Side-chain changes in a minibinder against RecX

The target was the regulatory protein RecX from an unclassified Oribacterium, a member of a bacterial family known for modulating the recombinase RecA.

Target sequence: MKTLDDLLKDYPQEVSKYNMDPGKMTEHDKLLNRCKERCLYLLEQSAKTESRIREKLVKSGKYDEDIIDEAIDFLKKYDYINDLRFAQQLIKQYSGTKSLREIEQKLYQRGVEKRCIKAAISSFKENEELSGDMEMKAVKAAIRKKYKDTSCLSPDEKRKLYASLMRKGFSYRLVSKALSIDEDYD

Starting minibinder, 68 residues: SRPRADLGDPELDAIFEEHADEMASLSVRLFRAALEHLVQELAGRYSDAELVEFVRAFIAEHRRARSR

Co-folded model of the target and the binder:
């Protein structure tokens, strides 16, 4: 990763120039820069979606909608926020421990638009081997939370386990595969 | 109509013109952060010498905005 300091190591006068404080700004530019800097501060705390940044800026009461729109456009243009990337990172984080439906719910709760959630899930599923392995890992983790050993489940216990896992969003086929591996090892 | 910079590559000149007005209006902290982003985006496509001239054009434009 190349920094400006690395690039300009032989040009110390240029480094001095880009550290100069702005001399004159319009009132619009001052407010817009203040808003943008607030956004960067918020993003230093944690990754945020576009809607959560907007929510915080609106709630502050300090910025007109025009200023907020311009600040958000800046954040997107320079890649400080990206809801698709946010979704992809959250899927990567949880795909081995939670069902895809649970992950979709988390994304929706964090303010990612449905279209973007669908795009991120579709992208994850393009690698069928990896996504299948992660989903199997997640269903096995969910099973282990309920039972240490599934080889001796009663028919009633097995029925309740299926219902619970399908309620979490695991497919019948995936659950059956996970449980039939355990039966084979009797 | 007249380009503010001639960086020796039409695509690089176009990228400069696309960003020049916004970059000129930024505080120092924002200017530095945005410029590092642009450099990262272009690092695999252009030589260090080309990137230095790209960066210097933005610095010059940012300073001109401040002189007014």

The site had two main parts. The target's N-terminal region, from Met1 to about Pro22, offered nonpolar side chains such as Leu4, Leu7 and Leu8, along with Tyr18. The other part combined the helical stretch from Asn33 to Glu44 with the aromatic residues Phe74, Tyr78 and Tyr80. Of the binder's three helices, helix 1 and the loop after it faced this second part, helix 3 faced the N-terminal region, and helix 2 reached both.

Every structure, and every judgment of whether a mutation helped or hurt binding, was computed rather than measured. Each mutant was made from the best design so far, called the template, and compared with it.

1. Val39Ser changed a valine in binder helix 2 that rested against target Leu7. The computed verdict was a large loss, and the starting design remained the template. The mutant could not be placed on the target with confidence. Serine is smaller than valine and polar, so it probably gave up a useful hydrophobic contact with the leucine.

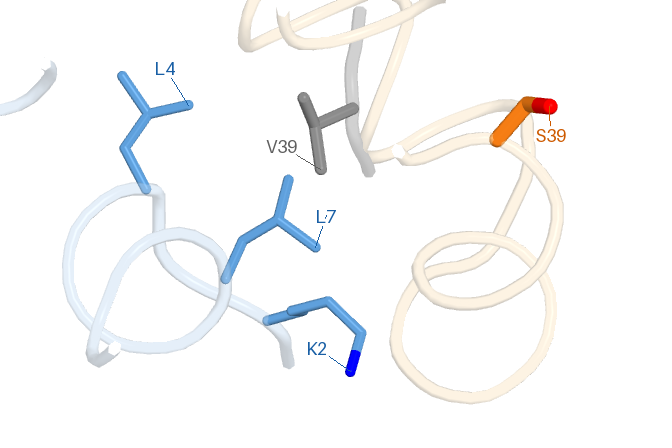
Val39Ser overlaid on the template's pose, with the old side chain gray, the new one orange, and target Lys2, Leu4 and Leu7 blue. Here and below, any dashes link polar atoms that lie close in one sampled model; the text counts only contacts that most of the models share.

2. His37Leu replaced a helix 2 histidine that lay against target Tyr78 and Asp79 and hydrogen-bonded to the Tyr78 backbone. For this mutant, predicted binding was lower. No reliable arrangement of the complex emerged. A leucine side chain cannot form hydrogen bonds, which may explain why it was a poor substitute.

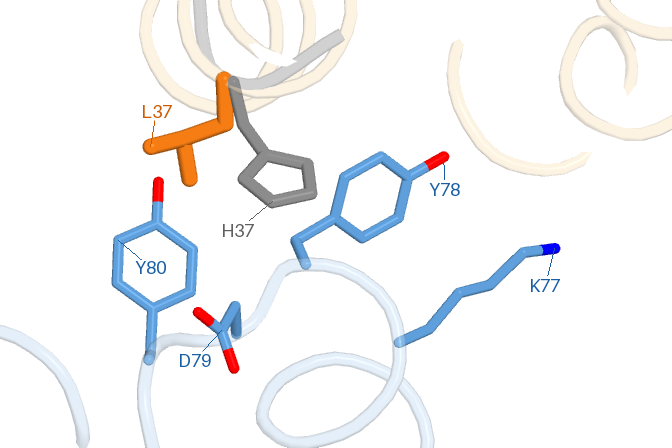
His37Leu overlaid on the template's pose, beside target Lys77, Tyr78, Asp79 and Tyr80.

3. Ile59Met altered a helix 3 residue that touched target Lys17 and Tyr18. In this mutant, modelled recognition of the target was poorer. Its position on the target was uncertain. Both side chains are hydrophobic, so the difference plausibly lay in shape, with flexible methionine offering a less defined surface than branched isoleucine.

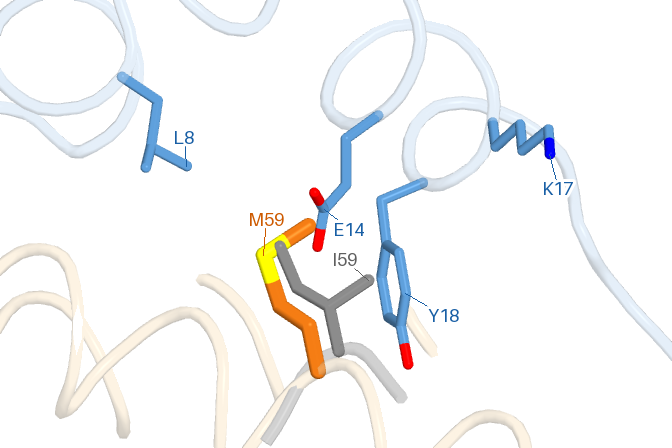
Ile59Met with target Leu8, Glu14, Lys17 and Tyr18.

4. Val28His changed the start of helix 2, where valine met the target loop at Asn19, Met20 and Asp21. With the template as the baseline, the mutation lowered predicted affinity. Histidine instead contacted target Tyr18 and hydrogen-bonded to its backbone. The new bond apparently did not repay the loss of valine's fit along the loop.

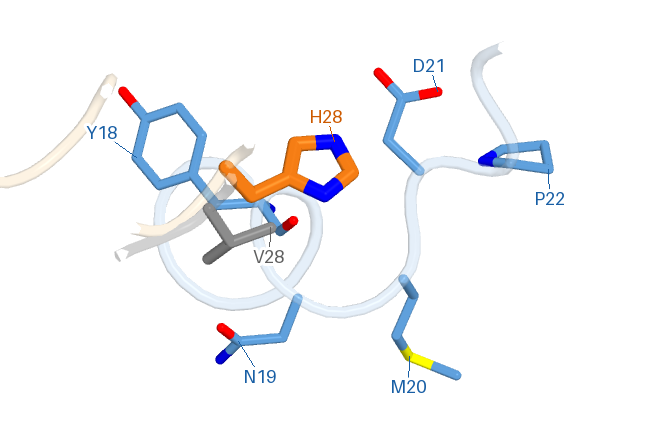
Val28His beside the target loop from Tyr18 to Pro22.

5. Ala34Val enlarged a helix 2 residue that sat against target Phe74 and Tyr78. The computed verdict was a gain, and this mutant became the template. Valine kept both aromatic partners, and its two extra methyl groups probably filled the space beside them more snugly. Elsewhere, binder Glu22 gained a hydrogen bond to target Tyr78 and binder Arg63 one to the target Lys17 backbone, while binder Met23 lost its contact with Tyr78.

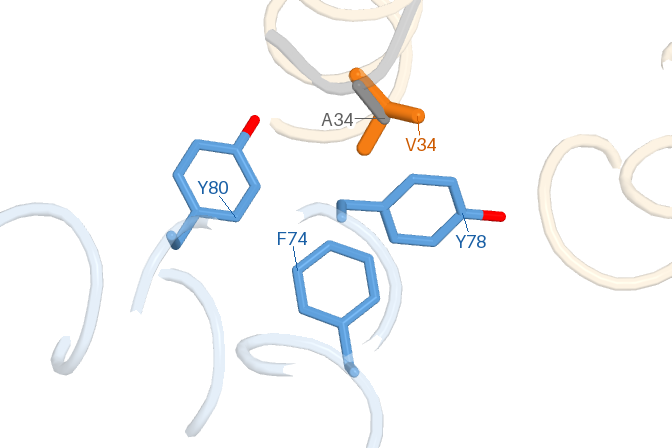
Ala34Val with target Phe74, Tyr78 and Tyr80.

6. Arg56Glu, made on the template now carrying Val34, reversed the charge of a helix 3 residue that formed a salt bridge with target Glu14. For this mutant, predicted binding was lower. The binder shifted, bringing Glu56 against target Leu7 and breaking the salt bridge between binder Arg32 and target Asp5. Replacing attraction to Glu14 with repulsion likely prompted the move.

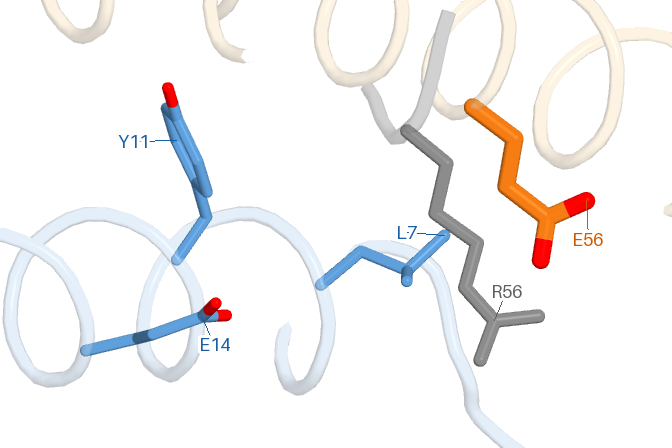
Arg56Glu with target Leu7, Tyr11 and Glu14.

7. Gln40Glu put a negative charge on a helix 2 residue that contacted target Met1. In this mutant, recognition was predicted to be poorer. Glutamate still touched Met1, and contacts elsewhere were both gained and lost, so they gave no clear explanation. One possibility was the cost of partly burying a charge without a salt-bridge partner.

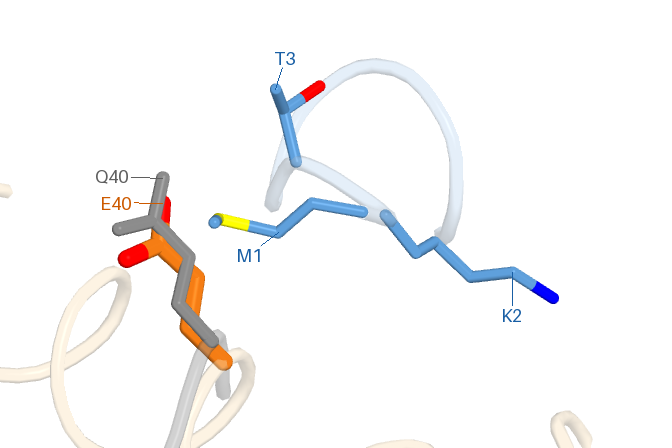
Gln40Glu near target Met1, Lys2 and Thr3.

8. Val34His placed a polar ring where the template's valine met target Phe74 and Tyr78. Relative to the template, it lowered expected affinity. Histidine kept both partners and also reached target Tyr80, forming a hydrogen bond. However, the binder's Ala33 backbone lost its own bond to Tyr80, and binder His19 lost its bond to Tyr78. The larger side chain seemed to make contacts at its neighbours' expense.

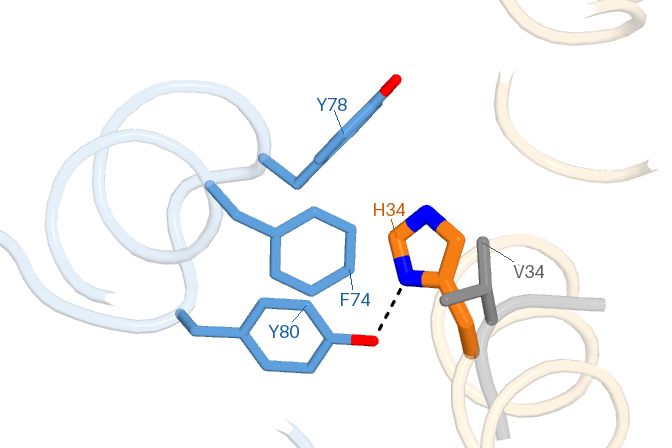
Val34His among target Phe74, Tyr78 and Tyr80.

9. Val34Trp exchanged the same valine, next to target Phe74 and Tyr78, for the largest side chain. The computed verdict was a heavy loss. There was no trustworthy model of the complex. Aromatic neighbours do not guarantee room for another ring, and the indole was probably too bulky to let helix 2 settle.

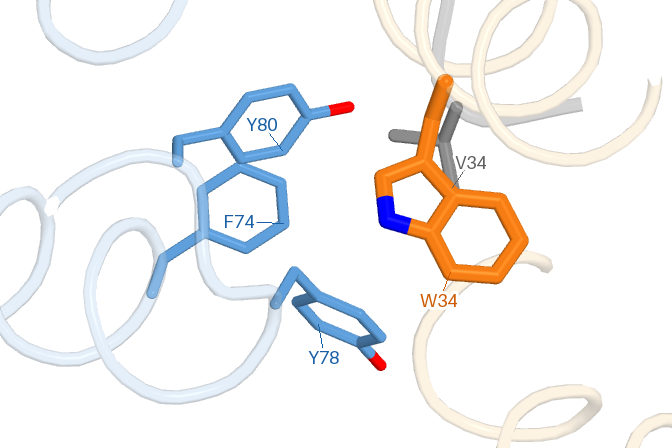
Val34Trp with target Phe74, Tyr78 and Tyr80.

10. Asp48Glu lengthened a helix 3 residue that formed a salt bridge with target Lys2 and touched Leu7. For this mutant, predicted binding was much lower. The binder shifted, Glu48 hydrogen-bonded to target Thr3 instead, and binder Val39 came away from Leu7. Since the charge was unchanged, the extra methylene presumably put the carboxylate out of register.

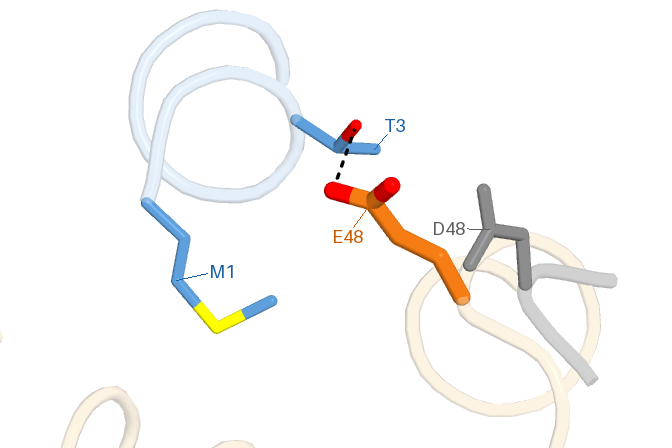
Asp48Glu near target Met1 and Thr3, with the template overlaid on the mutant's pose.

11. Glu36Ile made a helix 2 residue hydrophobic where it lay against target Thr3 and Leu4. In this mutant, modelled recognition was far poorer. Isoleucine retained only Leu4, and the hydrogen bond between the binder's Ala33 backbone and target Tyr80 disappeared. Glutamate's reach and polarity may have suited this spot near the target's N-terminus, though the contacts only partly explained so large a drop.

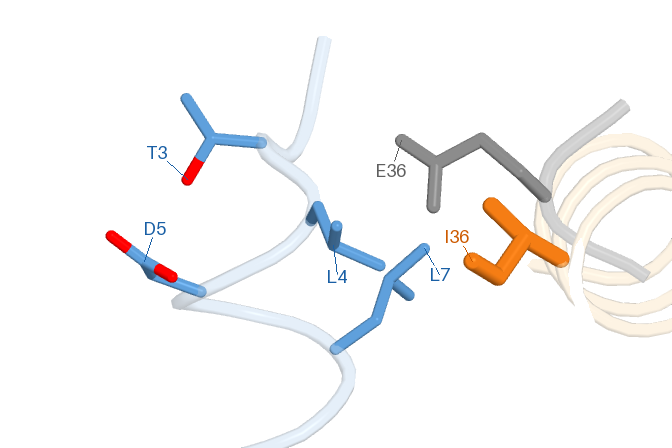
Glu36Ile with target Thr3, Leu4, Asp5 and Leu7.

12. Leu26Ile changed the binder loop between helices 1 and 2, where leucine leaned on target Phe74. With the template as the baseline, it sharply lowered predicted affinity. The mutant found no dependable placement. The two residues are isomers, so moving the branch next to the backbone may have distorted the loop or spoiled the fit against the ring.

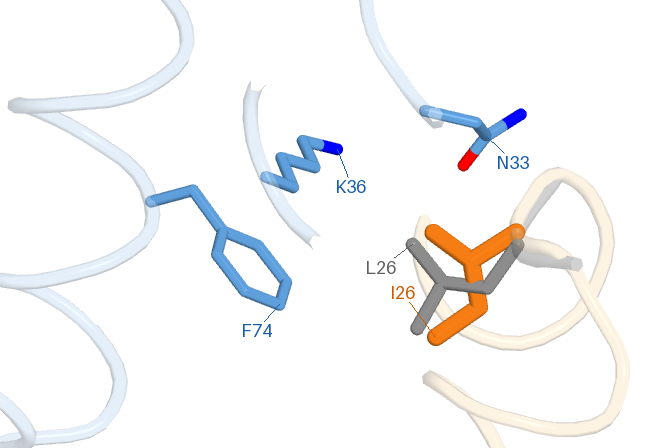
Leu26Ile with target Asn33, Lys36 and Phe74.

13. Leu26Asn replaced that same partner of target Phe74 with a polar amide. The computed verdict was a large loss. Again the complex could not be modelled confidently. Asparagine branches where leucine does but offers little nonpolar surface, so the two mutants together suggested that this position needed both leucine's shape and its hydrophobicity.

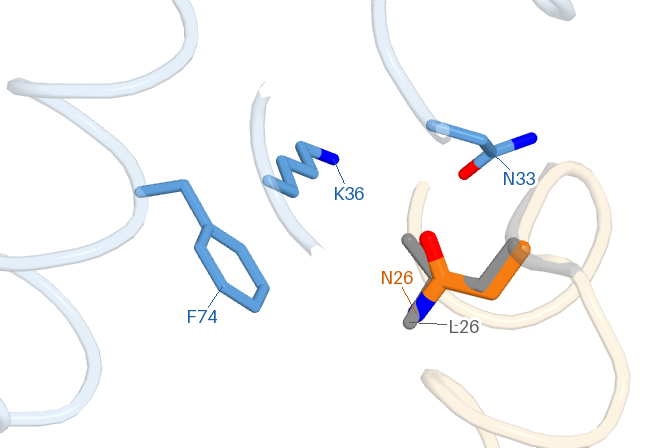
Leu26Asn beside target Asn33, Lys36 and Phe74.

14. Val34Pro put proline within helix 2, at the contact with target Phe74 and Tyr78. For this mutant, expected binding was lower. Proline touched both rings and also target Tyr18, but the binder sat in a different orientation. Lacking the backbone NH needed for helical hydrogen bonding, proline probably disturbed the helix that spanned the site.

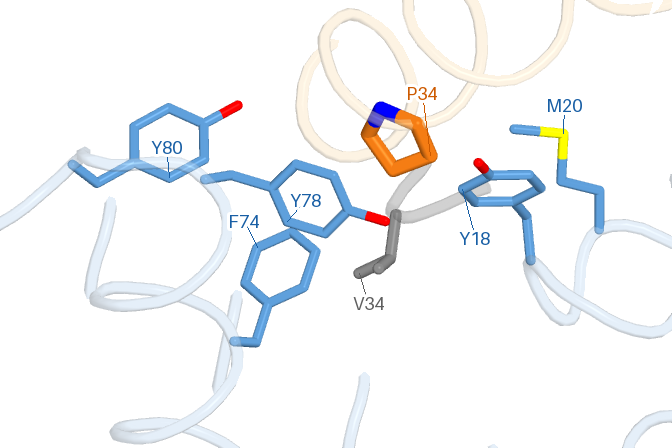
Val34Pro with target Tyr18, Met20, Phe74, Tyr78 and Tyr80.

15. Leu30Phe introduced a ring early in helix 2, where leucine contacted target Asn33, Lys36, Glu37 and Leu40. In this mutant, predicted recognition was far poorer. No convincing bound arrangement was found. The leucine already lay close against a target helix, which likely left too little room for a larger, rigid side chain.

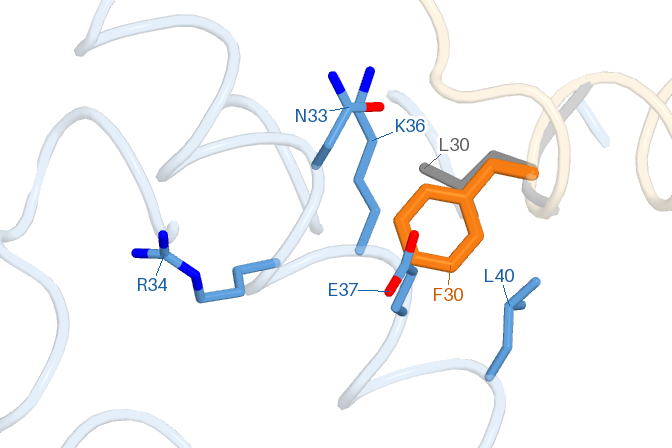
Leu30Phe overlaid on the template's pose, with target Asn33, Lys36, Glu37 and Leu40.

16. Arg63Pro removed an arginine late in helix 3 that touched target Lys17 and hydrogen-bonded to its backbone. Compared with the template, it lowered computed affinity. Proline only grazed target Asn19 and Met20. Losing the long side chain's hydrogen bond and straining the helix could both have contributed.

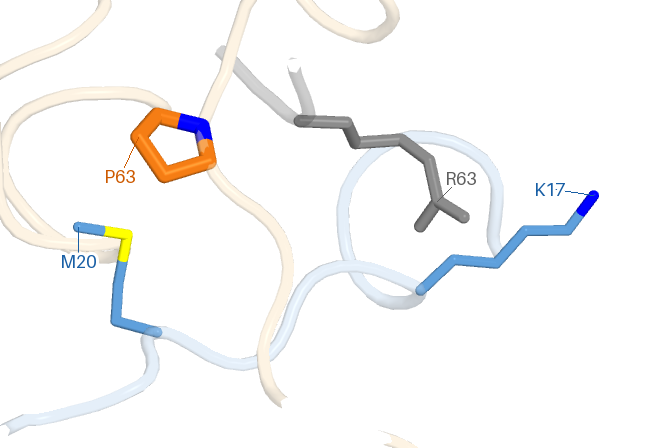
Arg63Pro near target Lys17 and Met20.

17. Leu30Val shortened the helix 2 leucine that lay against target Asn33, Lys36, Glu37 and Leu40. The computed verdict was a large gain, and this mutant, which also carried Val34, became the template. Val30 touched target Lys36 and Phe74. Binder Glu22 gained contact with Phe74 but lost its salt bridge to Lys36, while binder Val28 added a contact with target Met20 and a backbone hydrogen bond to Asp21. A smaller side chain may have let the surrounding residues seat better, consistent with the result for phenylalanine.

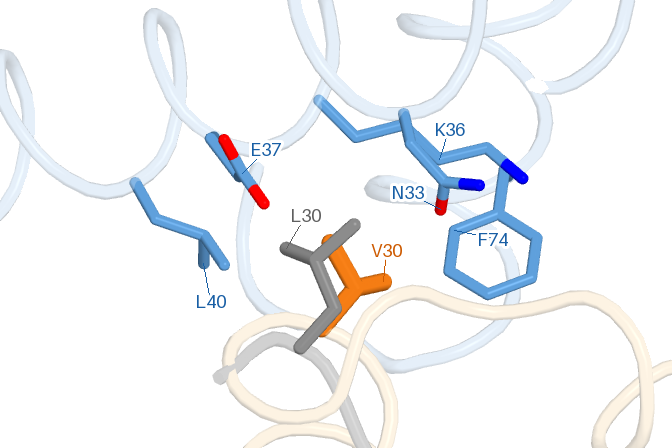
Leu30Val with target Asn33, Lys36, Glu37, Leu40 and Phe74.

18. Ala33Asn enlarged a helix 2 alanine that touched target Leu40 and Tyr80 and whose backbone hydrogen-bonded to Tyr80. For this mutant, predicted binding was much lower, and the template was kept. Asparagine still met Leu40 and hydrogen-bonded to Tyr80, but binder Arg29 lost its salt bridge with target Glu44, and binder His37 no longer rested on target Tyr78. The added polar bulk probably displaced its neighbours.

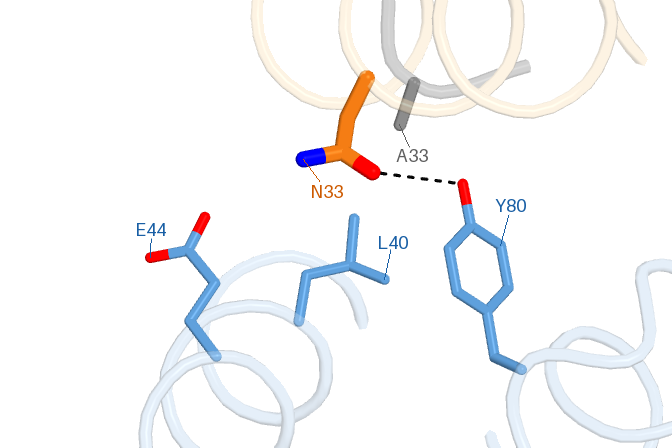
Ala33Asn with target Leu40, Glu44 and Tyr80.

The best design overall was mutant 17, carrying Leu30Val and Ala34Val. It was predicted to bind far better than the starting design, and its interface was modelled with confidence.

Final sequence: SRPRADLGDPELDAIFEEHADEMASLSVRVFRAVLEHLVQELAGRYSDAELVEFVRAFIAEHRRARSR

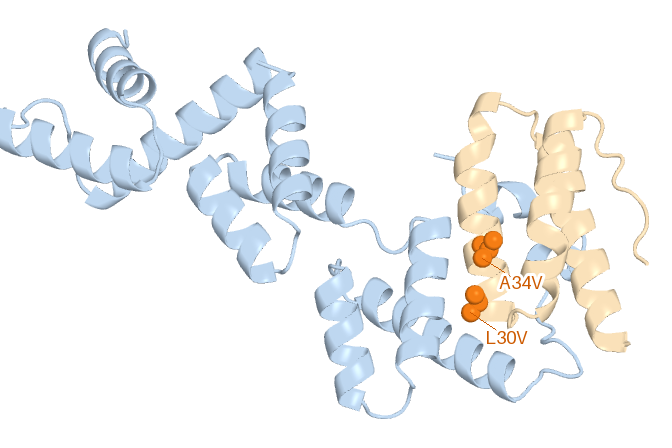
The final complex, with the target pale blue, the binder pale orange, and the Leu30Val and Ala34Val side chains as orange spheres.

Against this target, the predictions favored compact nonpolar side chains where binder helix 2 met target Lys36, Leu40, Phe74, Tyr78 and Tyr80. Valine was preferred to leucine or phenylalanine at binder position 30, and to alanine, histidine, tryptophan or proline at 34. Alanine was preferred to asparagine at 33. One gain came from shrinking a side chain and the other from enlarging one, so fit appeared to matter more than bulk. Nearby, the models favored binder Leu26 against target Phe74, and binder His37 bonded to the target Tyr78 backbone.

Along the target's N-terminal region, the predictions favored keeping the binder's branched hydrophobic residues Val28, Val39 and Ile59, together with its polar Glu36, Gln40, Asp48, Arg56 and Arg63. Binder Leu35, Leu51, Val52 and Val55 covered the target's leucines there, but were never varied. The changes to avoid, as far as these models showed, were large rings at positions 30 and 34, prolines within helices, polar replacements at hydrophobic contacts, and new negative charges at 40 or 56. Even conservative exchanges such as Leu26Ile and Asp48Glu carried large predicted costs, and a new hydrogen bond did not by itself signal a better design.